Mutations in an antibody Fv directed at a GntR-type helix-turn-helix domain

The surface covered by the binder ran from a largely hydrophobic patch near the target's N-terminus to a polar helix and its flanking loops. The target was an HTH gntR-type domain-containing protein from Actinocatenispora, and the binder an antibody Fv.

Target sequence: MSLDPDGMTPMYVQLADLIAARISSGEYRRRIPSEETFRQEFGLARQTIRKAIALLRDRDLVVTSRRGTWIKGQE

Starting design: VH: EVKLQESGPGLVAPSQSLSITCTVSGFSLTSYIVNWVRQPPGKGLEWLGMIFIFGQTAYNSALKSRLSISKDNSKSQVFLKMNSLQTDDTARYYCARNPVSITSRGMDYWGQGTSVTVSS VL: DIELTQSPASLAVSLGQRATISCRASKSVIKDRKDYLFWYQQKPGQPPKLLIYLASNRASGVPDRFWGSGSGTDFTLNIHPVEEEDAATYYCQHSLFKSVTFGAGTKLEIK

All structures and outcomes came from computational prediction, and none was measured in an assay. Each candidate was made from, and compared with, the best design so far, called the incumbent. Binder residues carry H: or L: for the heavy or light chain, target residues have no prefix, and numbering is sequential along each chain.

The first candidate changed H:Val100 to Ser and H:Ile102 to Pro in CDR-H3. The valine had lain against Glu41 and Phe42, with a backbone hydrogen bond to Arg22, and the isoleucine against Tyr28 and Pro33. The pair gave a predicted gain and was kept. H:Ser100 hydrogen-bonded to Glu41 and H:Ser101 to Glu27, while H:Thr103 reached Glu41 and the proline made no steady contact. A hydroxyl plausibly suited the acidic Glu41, though neither mutation was tested alone.

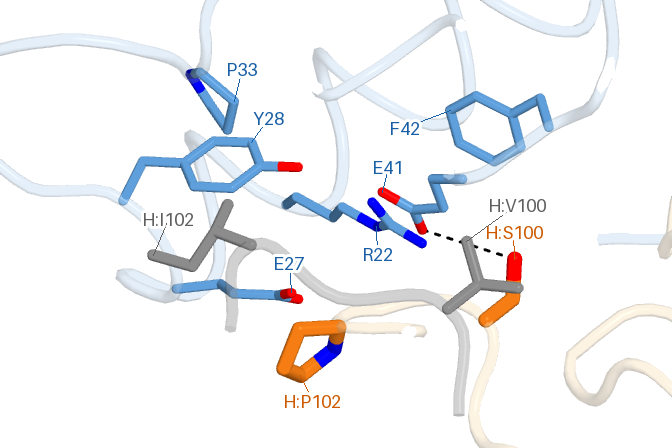
H:Val100 to Ser and H:Ile102 to Pro, with old side chains gray, new ones orange, and target residues including Arg22, Tyr28 and Glu41 blue. Dashes in these pictures mark polar contacts in a single prediction; a bond that most other predictions lack is treated as absent in the text.

Next, H:Phe54 was mutated to Trp in CDR-H2, where it had nestled among Leu3, Met11, Gln14, Leu15 and Phe42. This candidate was predicted to bind more weakly. Tryptophan kept most of those neighbours but exchanged Phe42 for Leu44, suggesting that the larger ring fitted the hydrophobic patch less well.

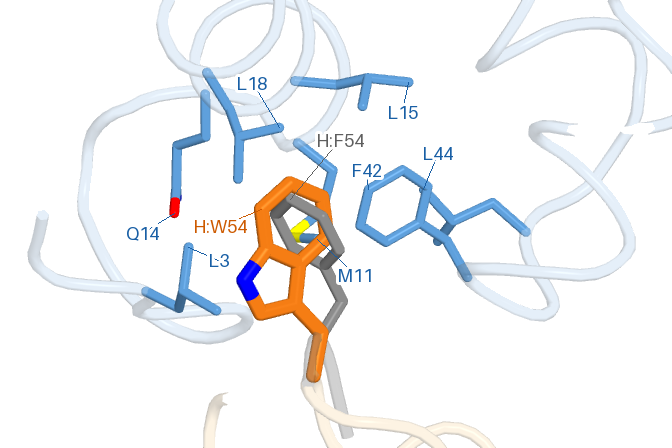
H:Phe54 to Trp, among Leu3, Met11, Leu15, Phe42 and Leu44.

H:Thr103 to Trp replaced a CDR-H3 residue that had rested on Glu41. Predicted affinity was essentially unchanged, and the incumbent stayed. The tryptophan met Thr37 instead, while L:Phe97 lost its packing against Gln40, so the changes may have cancelled.

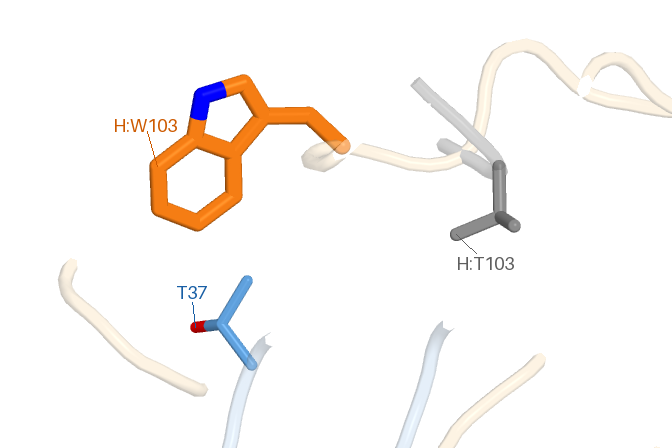
H:Thr103 to Trp beside Thr37, with the old binder laid onto the new pose.

In CDR-H1, H:Thr30, which had touched Leu3, was changed to Asn. The predicted effect was neutral, and threonine was retained. Asparagine preserved the Leu3 contact. Elsewhere, L:Asp32 lost its hydrogen bonds to Ser34 and Thr37 without evident cost.

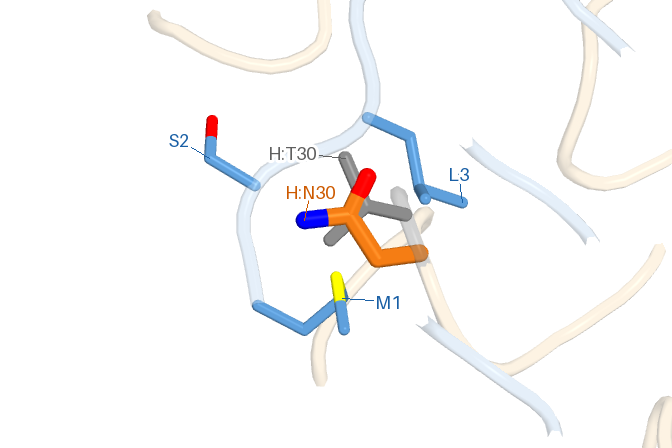
H:Thr30 to Asn, near Met1, Ser2 and Leu3.

The following candidate combined H:Thr30 to Val, beside Leu3, with H:Ser101 to Tyr, where the serine had hydrogen-bonded to Arg22 and Glu27. The result was a predicted loss. Valine still touched Leu3, and tyrosine lay across Arg22, Glu27 and Tyr28, but Glu41 lost its hydrogen bond from H:Ser100 and its contact with H:Thr103. The bulky ring may have disturbed the loop, although the valine could have contributed.

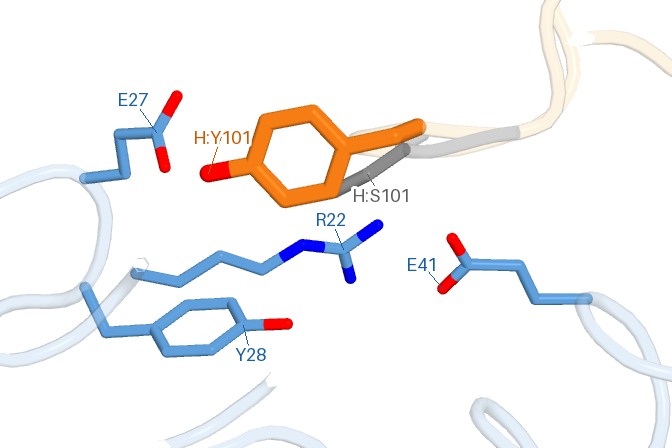
H:Ser101 to Tyr, with Arg22, Glu27, Tyr28 and Glu41.

On the light chain, L:Asp32 to Glu in CDR-L1 accompanied L:Ser95 to Asn in CDR-L3. The aspartate had hydrogen-bonded to Ser34 and Thr37, whereas the serine had no lasting partner on the target. This candidate was predicted to bind more tightly and became the incumbent. Glutamate kept both bonds, L:Asn95 and L:Phe97 formed backbone hydrogen bonds with Gln40, and H:Thr103 replaced L:Phe97 in packing against that glutamine. The new bonding around Gln40 was a likely cause, but the two mutations shared the credit.

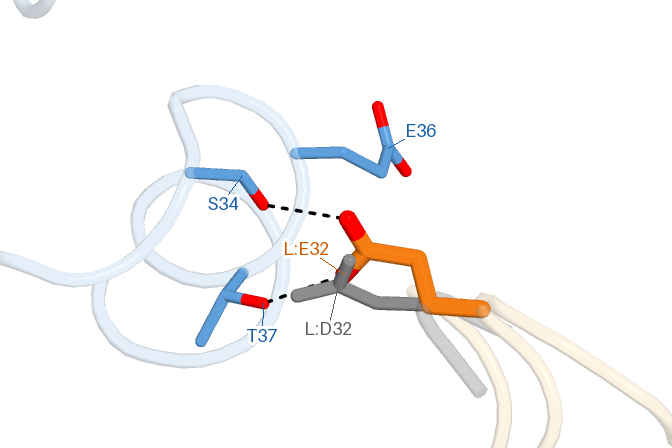
L:Asp32 to Glu, facing Ser34, Glu36 and Thr37.

H:Ser100 to Val and L:Asn95 to Ser then restored two starting residues. The serine had hydrogen-bonded to Glu41, and the asparagine had made a backbone bond with Gln40. A large predicted loss followed. Valine merely touched Glu41, L:Ser95 held no steady contact, and H:Thr103 left Gln40 and Glu41. New contacts, including a bond from H:Ser101 to Glu41, apparently could not replace those removed.

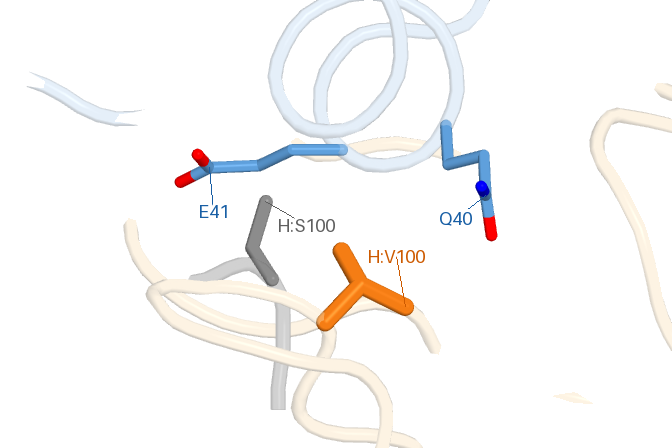
H:Ser100 to Val near Gln40 and Glu41, with the old binder laid onto the new pose.

H:Ser100 to Val, at the same Glu41 contact, was also paired with L:Phe97 to Arg in CDR-L3. The phenylalanine had leaned on Arg39 and shared a backbone hydrogen bond with Gln40. Together they were predicted to destabilize the complex severely. Valine again touched Glu41 without bonding, arginine found no steady partner, and H:Ser101 and H:Thr103 lost contacts. The recurrence of valine in two large losses pointed to the serine hydroxyl, without isolating it.

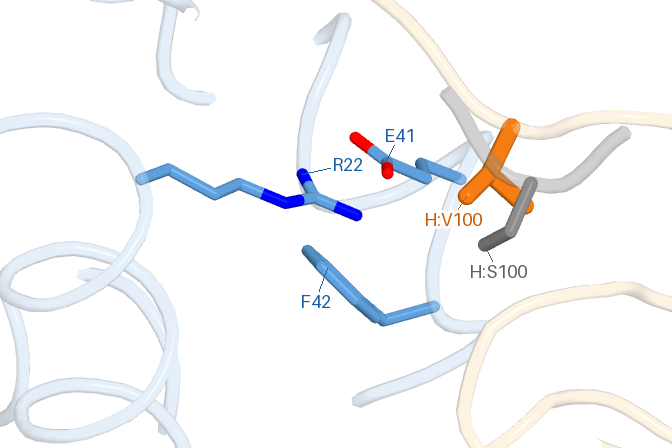
H:Ser100 to Val, with Arg22, Glu41 and Phe42.

L:Lys31 to Leu altered a CDR-L1 residue that had packed against Glu36 and formed a salt bridge with it. The mutation was expected to enhance affinity and was carried forward. Leucine lay against both Glu36 and Gln40. In the heavy chain, H:Phe54 gained Leu44, H:Pro102 gained Tyr28 and H:Ser100 gained a backbone bond with Arg22, while H:Ser101 released Glu27 and H:Thr103 released Gln40 and Glu41. An exposed salt bridge is often worth little in water, and packing along the helix may have seated the Fv better.

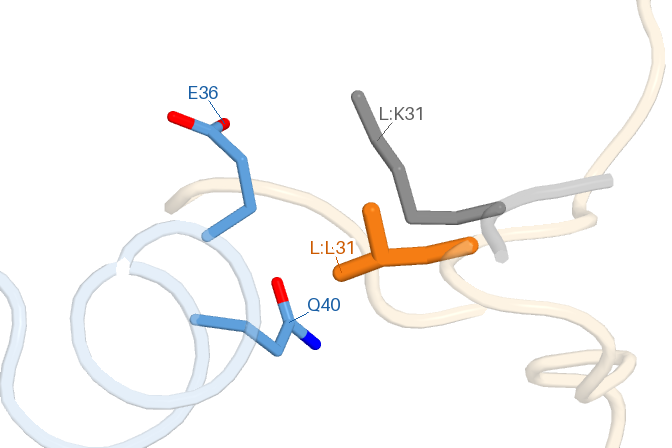
L:Lys31 to Leu, beside Glu36 and Gln40.

Another candidate carried H:Ser101 to Arg and L:Leu31 to Ser. The serine had made a backbone hydrogen bond with Glu41, and the leucine had covered Glu36 and Gln40. Binding was predicted to be much weaker. Arginine formed a salt bridge with Glu27 but approached the positive Arg22, and L:Ser31 hydrogen-bonded to Glu36. H:Ser100 lost Arg22 and H:Pro102 lost Tyr28. Charge repulsion, lost leucine packing or both probably outweighed the new polar contacts.

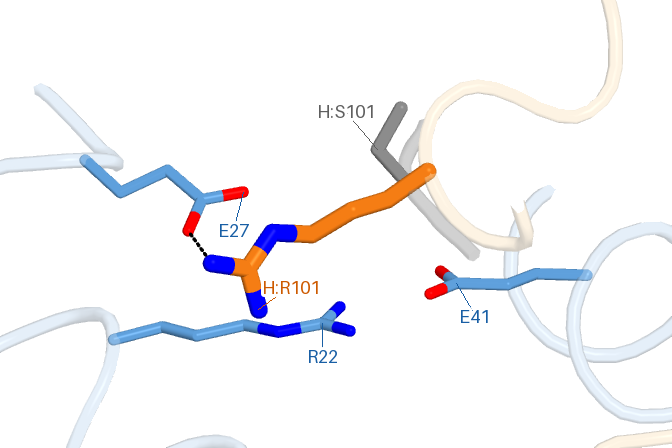
H:Ser101 to Arg, among Arg22, Glu27 and Glu41.

Within CDR-L1, L:Glu32 to Ile was joined by L:Tyr36 to Asp. By then the glutamate only grazed Ser34, Glu36 and Thr37, while the tyrosine rested on Gln40. The pair was expected to reduce affinity sharply. Isoleucine touched Glu36, but aspartate made no steady contact, L:Asn95 lost its bond with Gln40, and H:Pro102 left Tyr28. A weakened hold on Gln40 seemed the likeliest explanation.

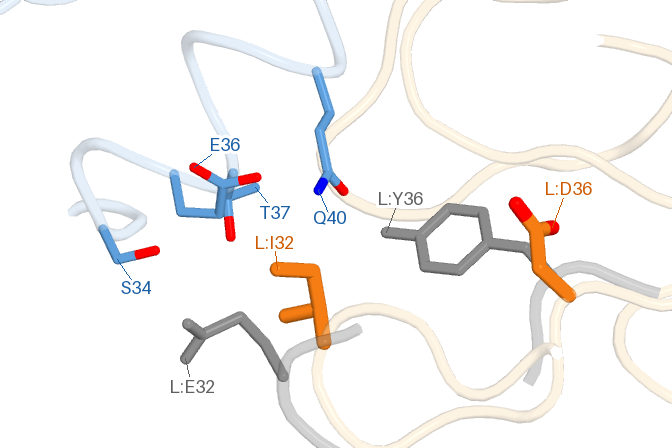
L:Glu32 to Ile and L:Tyr36 to Asp, with Ser34, Glu36, Thr37 and Gln40.

H:Pro102 to Tyr and L:Glu32 to Thr replaced the proline lying on Tyr28 and the same loosely engaged glutamate. The predicted loss was large. Tyrosine settled against Glu27 and threonine hydrogen-bonded to Thr37, while the bond between H:Ser100 and Glu41 disappeared. The larger ring may have displaced CDR-H3, though its effect was not separated from the threonine's.

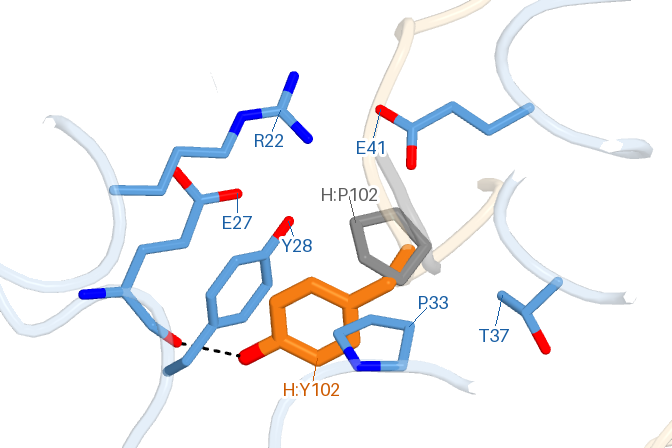
H:Pro102 to Tyr, near Glu27, Tyr28, Pro33 and Glu41.

H:Pro102 to Ile was next combined with L:Phe97 to Arg. The proline had touched Tyr28, and the phenylalanine Arg39 and Gln40. Predicted binding stayed about level, leaving the incumbent in place. Isoleucine reached both Tyr28 and Pro33, while arginine kept only the backbone hydrogen bond with Gln40. Either both mutations were tolerated, or packing gained at one site offset that lost at the other.

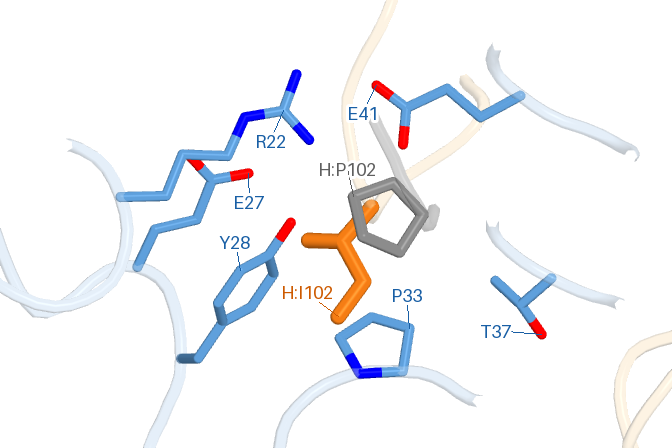
H:Pro102 to Ile, with target residues including Tyr28 and Pro33.

H:Ser100 to Asp changed the residue that had hydrogen-bonded to Glu41 and made a backbone bond with Arg22. It was predicted to destabilize the complex. Aspartate formed a salt bridge with Arg22, but both earlier bonds were gone. Like valine, a charged aspartate has no side-chain donor for Glu41, which could explain why serine fared better than either.

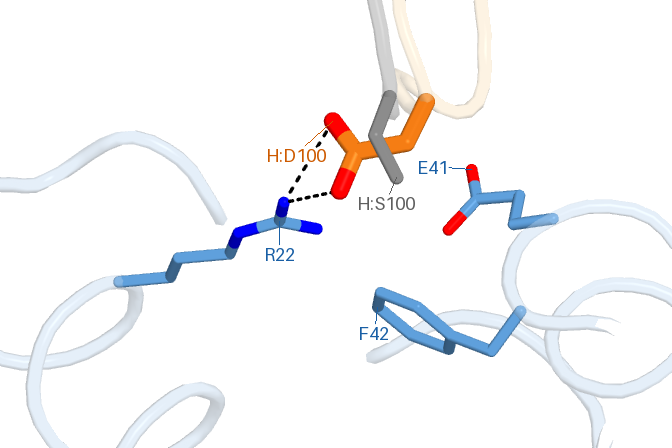
H:Ser100 to Asp, beside Arg22, Glu41 and Phe42.

H:Pro102 to Thr was paired with L:Leu96 to Asp in CDR-L3. The proline had rested on Tyr28, and the leucine had only brushed Gln40. This candidate was predicted to bind far more weakly. It could not be placed reliably on the target, so no contacts were available to explain the loss.

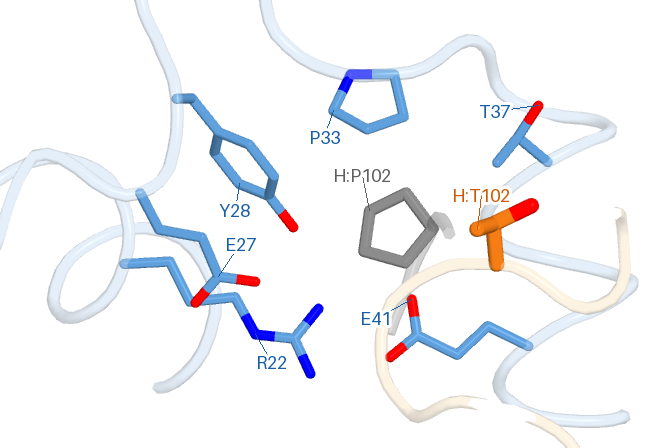
H:Pro102 to Thr, with target residues including Glu27, Tyr28 and Pro33.

The best design overall carried H:Val100 to Ser, H:Ile102 to Pro, L:Lys31 to Leu, L:Asp32 to Glu and L:Ser95 to Asn. It was predicted to bind far more tightly than the starting design, through a confidently modelled interface.

Final design: VH: EVKLQESGPGLVAPSQSLSITCTVSGFSLTSYIVNWVRQPPGKGLEWLGMIFIFGQTAYNSALKSRLSISKDNSKSQVFLKMNSLQTDDTARYYCARNPSSPTSRGMDYWGQGTSVTVSS VL: DIELTQSPASLAVSLGQRATISCRASKSVILERKDYLFWYQQKPGQPPKLLIYLASNRASGVPDRFWGSGSGTDFTLNIHPVEEEDAATYYCQHNLFKSVTFGAGTKLEIK

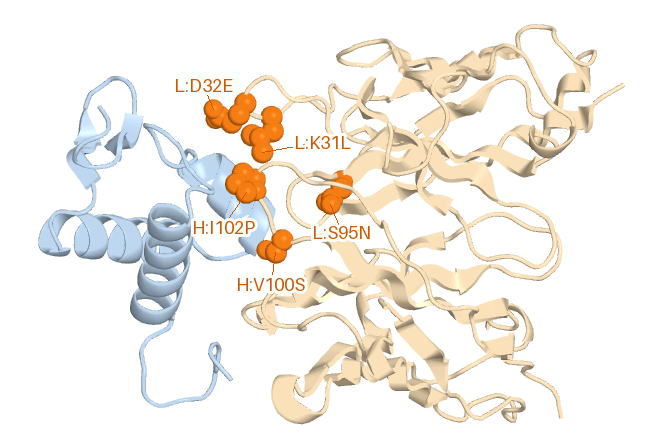
The whole final complex, with the target pale blue, the binder pale orange and side chains that differ from the start as orange spheres.

The predictions favored a binder that filled the hydrophobic patch and held the polar helix at Gln40 and Glu41. On the patch, H:Phe54 was preferred to tryptophan and was flanked by H:Phe52 and H:Ile53, which were never varied. Between Arg22 and Glu41, they favored a small hydrogen-bond donor, H:Ser100, beside the equally small H:Ser101. Around Gln40, the preferred arrangement combined nonpolar L:Leu31 and aromatic L:Tyr36 with backbone hydrogen bonds involving L:Asn95 and L:Phe97. Changes at H:Thr30 to Asn and H:Thr103 to Trp mattered little. The predictions argued against removing the H:Ser100 hydroxyl and, on the less certain evidence of paired mutations, against bulky replacements for H:Ser101, tyrosine or threonine for H:Pro102, and aspartate for L:Tyr36 or L:Leu96. Salt bridges were not favored where they came at the expense of packing or established hydrogen bonds.